# Minibinder mutations against a Paenibacillaceae helix-turn-helix regulator

The target was a helix-turn-helix transcriptional regulator from Paenibacillaceae, possibly a single domain of the protein.

Target sequence: MLGHVLIPENIGSTGSPDALTHAEREVLQLLAKEKTNKEIALELAISQRTVEYHLASINQKLGVKTRIGAIVKGFELGLLF

Starting binder sequence: SLDDMFDEALKEDSSPKSRTFRDAAKAMRREYLAELAASPGKAKAIERKYRRMLRRLMRAHRKKMNQ

Predicted complex (target, then binder):
């Protein structure tokens, strides 16, 4: 969850692994299961544009540039299992 | 070789605990092959990039499974 109560940095623009939101964790989990953006959108009942927004936020929070980079980082941080 | 590393990752046991890891390895191999096909003149650089990423993925998975 967004545990930013202890850290005043709620802007979400850090290059460090902040807590992903619930929606961001759901997107990351589906990304790791080989889901396309369209499939993620359908499964979560959101638009593909919203999926793209979440992916960009995940990349920024994890300090990665690609979807594969996000998956690897997710495993390293214990967000994927 | 990188192909051997992918083969090893995809042979990881079939338990549900390794399913996400195997799916991630499959996604990574697909992206590797796509990038290689798109830029054949950069094969060595692409192979180094994916070898590093796969090694990180395997290490993270083994740490979880053993520790």
């Amino acid at each position: 969850m967004l545990g930013h109560v202890l850290i005043p940095e709620n802007i979400g623009s850090t290059g460090s692994p902040d807590a992903l939101t619930h929606a961001e964790r759901e997107v990351l989990q589906l990304l790791a299961k080989e889901k396309t953006n369209k499939e993620i959108a359908l499964e979560l009942a959101i638009s593909q544009r919203t999926v793209e927004y979440h992916l960009a936020s995940i990349n920024q929070k994890l300090g990665v540039k690609t979807r594969i980079g996000a998956i690897v980082k997710g495993f390293e941080l214990g967000l994927l299992f | 070789s990188l192909d051997d590393m992918f083969d090893e990752a995809l042979k990881e046991d079939s338990s549900p605990k390794s399913r996400t890891f195997r799916d991630a390895a499959k996604a990574m191999r697909r992206e590797y092959l796509a990038e290689l096909a798109a830029s054949p003149g950069k094969a060595k650089a692409i192979e180094r990039k994916y070898r590093r990423m796969l090694r990180r993925l395997m290490r993270a998975h083994r740490k979880k499974m053993n520790q």

All structures and binding effects described here were computed, and none was measured.

## Binder helix 2 beside target E34 and I68

K26L underperformed the starting sequence in silico. In binder helix 2, K26 had rested against target E34, whereas leucine only grazed it. A long, positively charged side chain probably suited this acidic loop residue better than a shorter hydrocarbon.

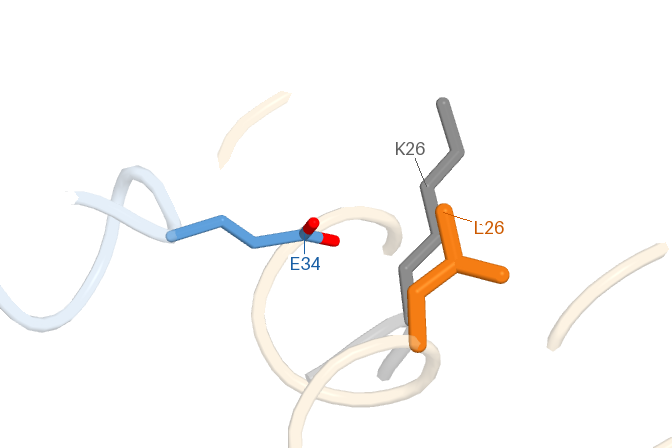
Binder mutation K26L beside target E34, with the old side chain in gray, the new one in orange and target residues in blue. Dashes in these pictures mark polar contacts in a single prediction; the text goes by what most predictions agree on, which may be fewer bonds.

M28Y sharply lowered predicted affinity. The methionine, also in helix 2, had lain against target I68, but the tyrosine design could not be placed reliably on the target. A rigid aromatic ring may not have fitted where a flexible, nonpolar chain did.

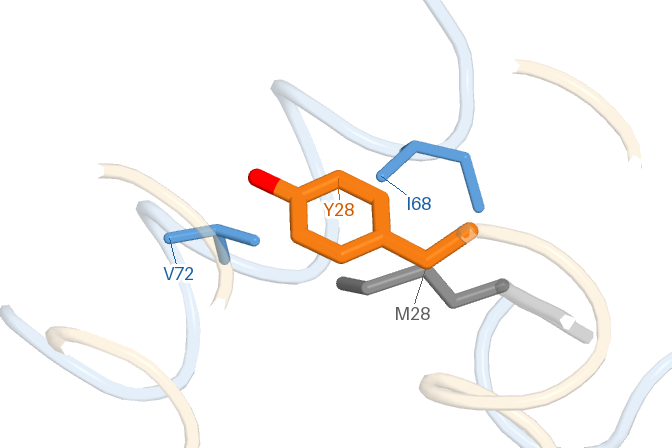
M28Y with target I68 and V72.

## The face around target I68, V72 and F75

A60D was predicted to diminish binding greatly. In binder helix 3, A60 had sat against target F75 and E76, and with aspartate the binding mode became uncertain. The mutation likely forced a negative charge between an aromatic ring and another acidic group.

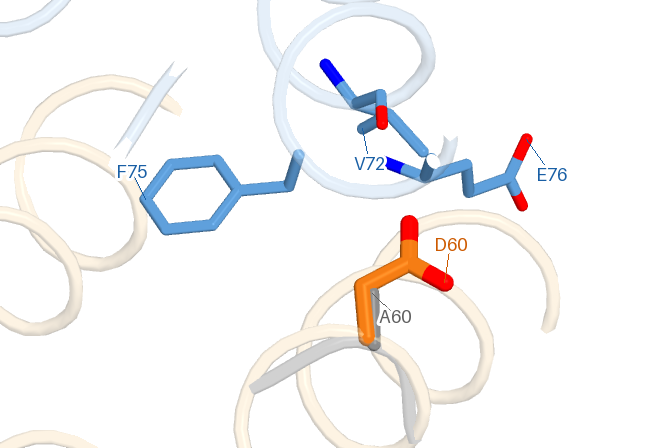
A60D overlaid on the parent pose, with target V72, F75 and E76.

With L57E, the modelled interface deteriorated severely. Binder L57, one turn earlier in helix 3, had contacted target F75, and the glutamate design had no dependable placement. Burying a carboxylate on this hydrophobic surface would be costly, which may explain the result.

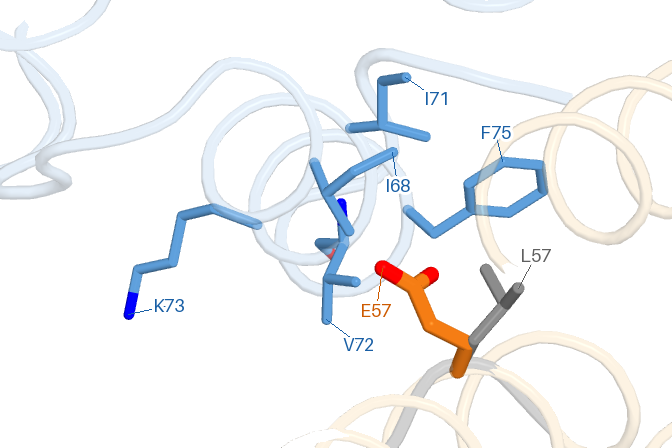
L57E overlaid on the parent pose, with target I68, I71, V72, K73 and F75.

Predicted affinity fell with L57G. Glycine lost the contact with target F75 and only brushed V72. A new backbone-to-backbone hydrogen bond between binder A24 and target A32 did not make up the difference, suggesting that position 57 needed some nonpolar bulk. Glycine may also have loosened the helix.

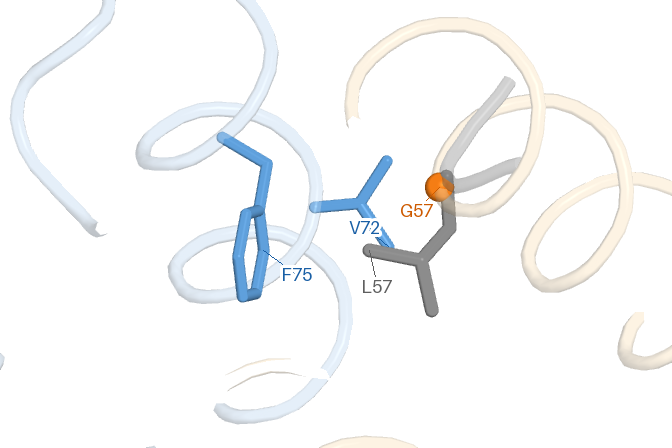
L57G with target V72 and F75.

E31P underperformed the parent sequence by a wide margin in silico. Binder E31 had leaned on target I68, and the proline design yielded no trustworthy arrangement of the complex. Proline lacks the backbone NH needed within a helix and may have distorted helix 2, although losing the glutamate itself could also have mattered.

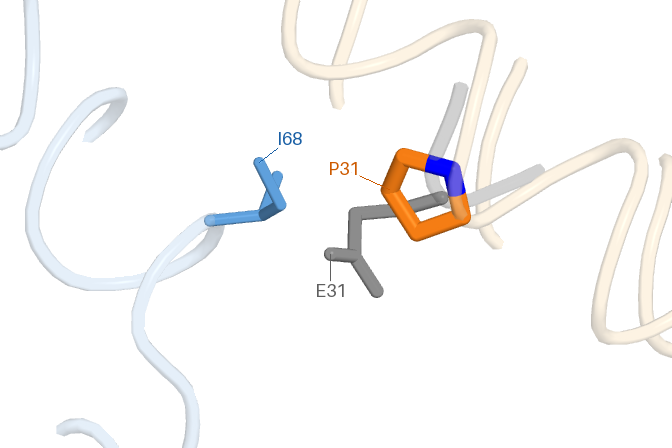
E31P overlaid on the parent pose, with target I68.

L57Y caused a steep fall in predicted affinity. Leucine had fitted against target F75, but with tyrosine the binder's position was unresolved. Together with the glutamate and glycine designs, this suggested a site suited to a medium-sized aliphatic group, with little room for a ring and its hydroxyl.

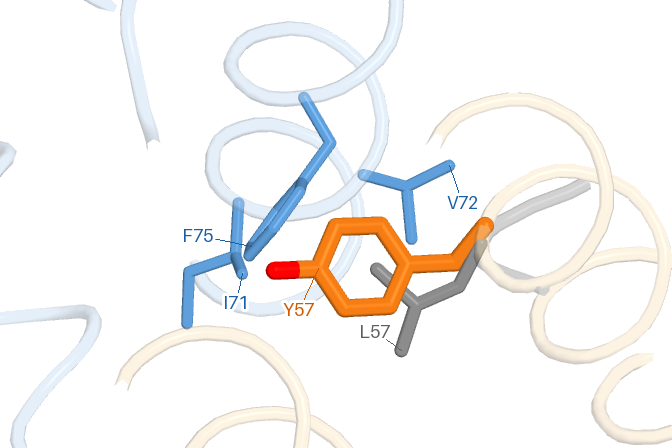
L57Y overlaid on the parent pose, with target I71, V72 and F75.

The modelled interface deteriorated greatly with A24M. In binder helix 2, the alanine methyl group had met target F75, while the methionine design had no well-defined binding mode. Both residues are nonpolar, so size was the likelier problem: the longer chain may have held the helix away from the target.

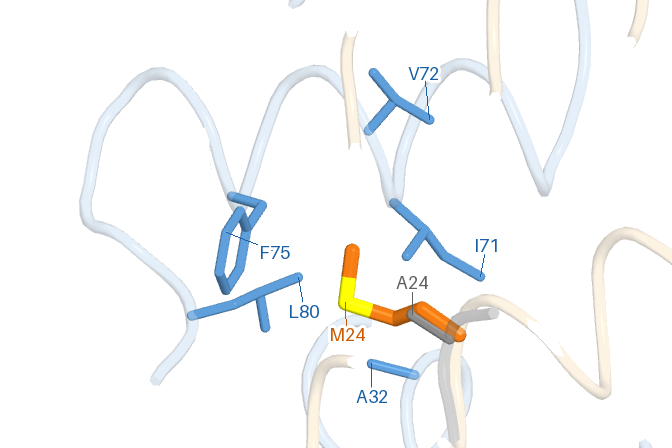
A24M with target A32, I71, V72, F75 and L80.

M28E was predicted to diminish binding substantially. It put a charge in place of the methionine next to target I68, and no reliable complex emerged. The tyrosine and glutamate results together implied that position 28 preferred a side chain that was both flexible and nonpolar.

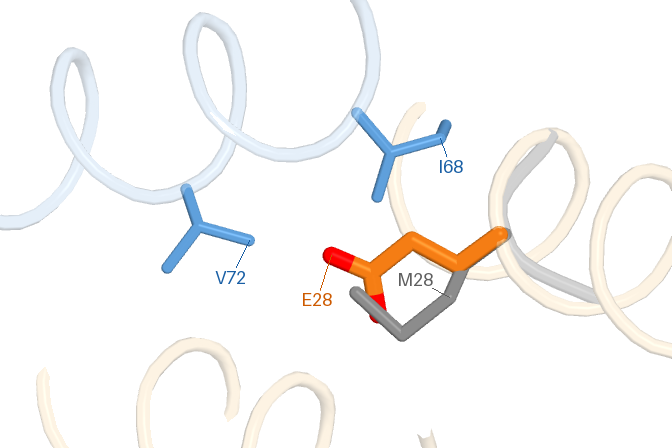
M28E overlaid on the parent pose, with target I68 and V72.

A27R left predicted affinity essentially unchanged. In binder helix 2, A27 had only skimmed target E34 and I68. Arginine reached target L31 and I68 and hydrogen-bonded to the L31 backbone, but it also came close to the positive charge of target R67. Repulsion may have offset the added contacts, and the mutation was not kept.

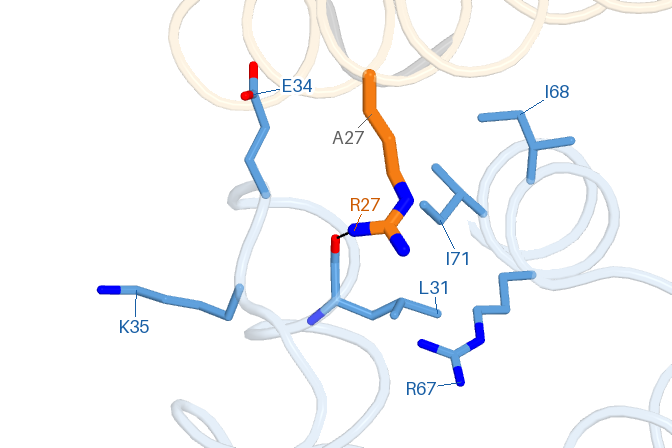
A27R with target L31, E34, K35, R67, I68 and I71.

L57I performed on a par with the parent sequence in silico and was not retained. Isoleucine preserved the contact with target F75 and added V72, which binder M53 now also touched. Meanwhile, binder A60 lost its contact with target E76, and binder R56 approached the like charge of target K73. The tolerance of a leucine isomer supported the preference for a medium-sized aliphatic residue.

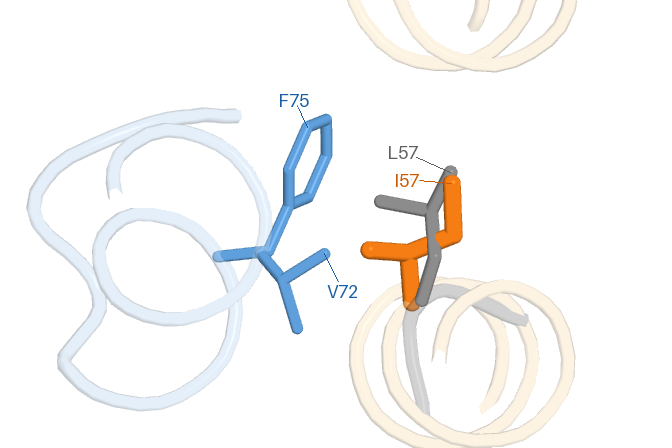
L57I with target V72 and F75, the parent binder overlaid on the new pose.

## Polar positions on binder helices 2 and 3

D23S was predicted to boost binding. In binder helix 2, D23 had touched target K33 while holding its negative charge near target E34. Serine lay against both residues, and the gain plausibly came from removing the repulsion with a side chain small enough to fit closely. The D23S design became the parent sequence.

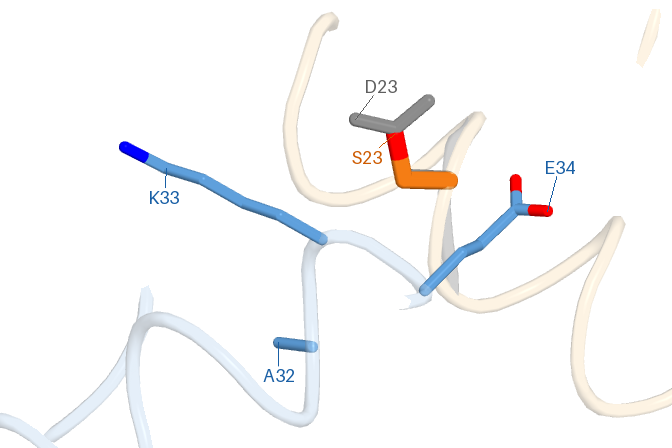
D23S with target A32, K33 and E34.

Predicted affinity dropped sharply with R56V. In binder helix 3, R56 had contacted target V72 and E76 and formed a salt bridge with E76. Valine still touched both but could not form the salt bridge, and binder K26 also lost its contact with target E34. The charge pair therefore seemed important, perhaps helping to position the whole binder.

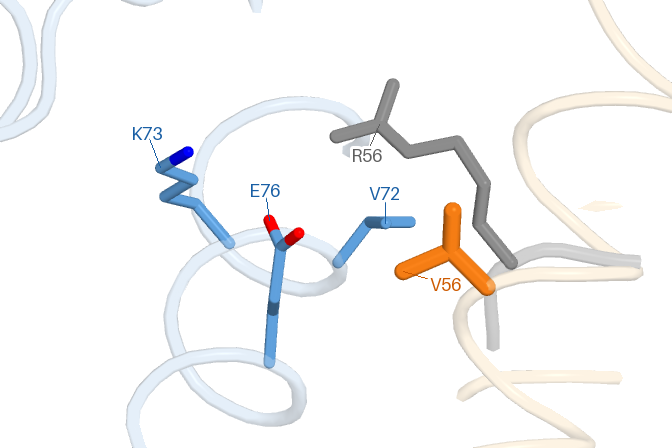
R56V with target V72, K73 and E76.

E31Y strongly underperformed the parent sequence in silico. Tyrosine contacted target I68 just as glutamate had, so the contacts did not explain the loss. Since tyrosine does not interrupt a helix as proline does, the two results hinted that the glutamate itself contributed.

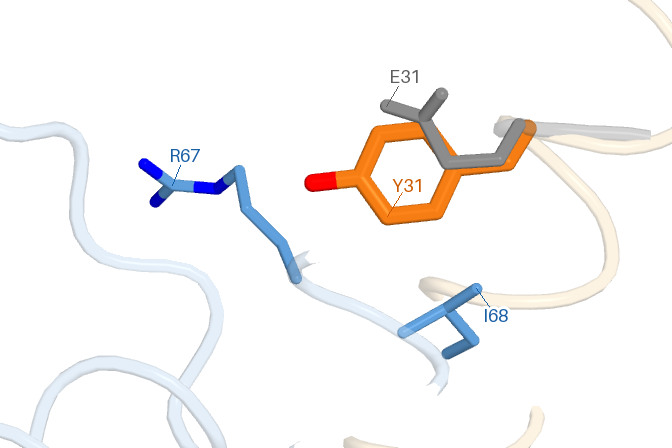
E31Y with target R67 and I68.

The modelled interface deteriorated with S23N. Binder S23 had nestled against target K33 and E34, whereas asparagine made only glancing contact with these residues and A32. Both side chains are neutral and polar, so the small size of serine probably mattered as well as its lack of charge.

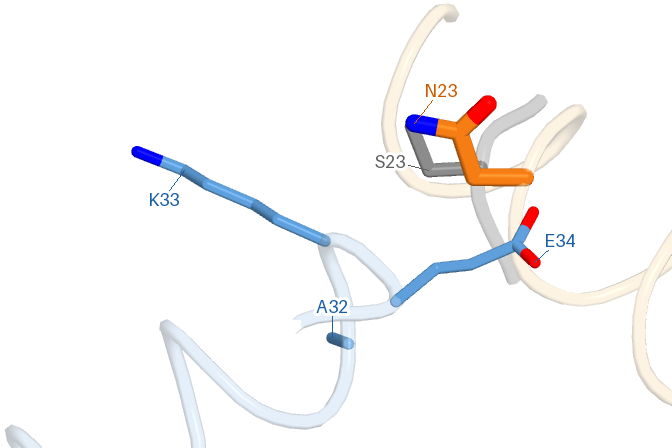
S23N with target A32, K33 and E34.

K26R outperformed the parent sequence in silico. Arginine kept the contact that lysine had made with target E34 and added a salt bridge to it. Its long chain and broad guanidinium group likely reached the carboxylate more readily, consistent with the earlier loss on introducing leucine. K26R was carried forward with D23S in the parent sequence.

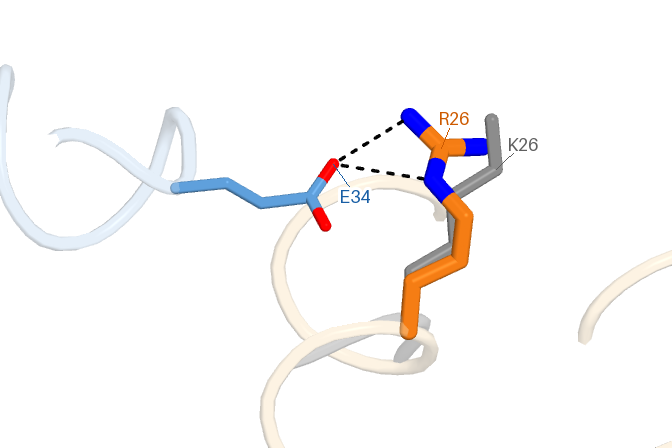
K26R with target E34.

## Binder helix 1 and the middle of helix 2

D3Q made no appreciable difference to predicted affinity and was not kept. Neither aspartate nor glutamine at this position in binder helix 1 made a steady contact with the target, so removing the charge probably had little bearing on the interface.

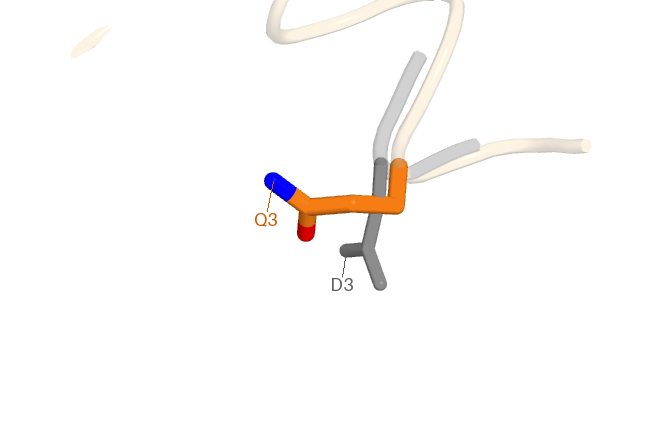
D3Q, with no target residue close enough to be drawn.

With A27I, the modelled interface held about level, and the mutation was not adopted. Where alanine had scarcely reached target E34 and I68, isoleucine contacted both, along with A32 and I71. However, binder S23 lost its contact with target K33, and binder E31 lost its contact with target I68. As with arginine, the gains from a larger residue appeared to be cancelled by other costs.

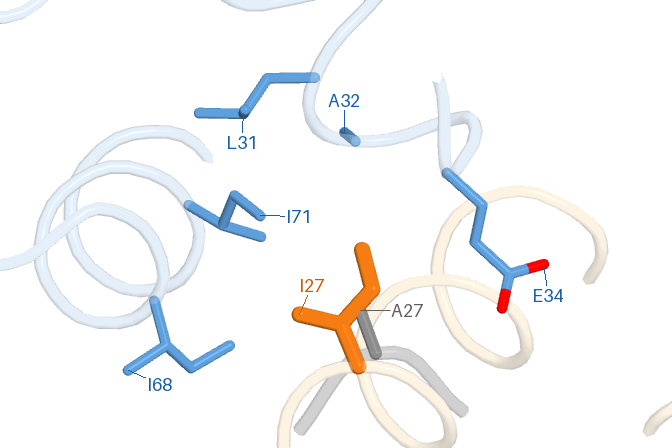
A27I with target L31, A32, E34, I68 and I71.

## The complex and the target's preferences

The best design carried D23S/K26R. It far outperformed the starting sequence in silico, and its interface was predicted with confidence.

Final binder sequence: SLDDMFDEALKEDSSPKSRTFRSAARAMRREYLAELAASPGKAKAIERKYRRMLRRLMRAHRKKMNQ

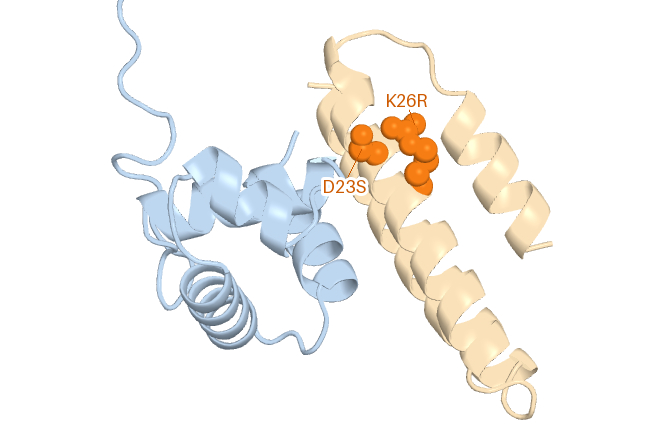
The whole final complex, with the target in pale blue, the binder in pale orange and the side chains that differ from the start as orange spheres.

The predictions favored a close-fitting, nonpolar center on binder helices 2 and 3. Against target F75, this meant small alanines at binder positions 24 and 60 and leucine or isoleucine at 57. Against target I68, it meant methionine at 28 and, for less clear reasons, glutamate at 31. Binder T20 and F21 also contacted target F75, T20 hydrogen-bonded to the backbone of target F81, and binder M53 and K64 met target I68 and F81, respectively, although these positions were not varied.

Around that center, the predictions favored arginines opposite the target's glutamates: binder R26 paired with E34, as did the untested R30, and binder R56 paired with E76. A small, neutral serine suited binder position 23 beside target K33 and E34, while position 27 accepted larger residues without predicted gain. The changes to avoid, by these calculations, were acidic residues at binder positions 23, 28, 57 and 60, extra bulk at 24, tyrosine at 28, 31 or 57, proline at 31, glycine at 57, and aliphatic replacements for the positive charges at 26 and 56.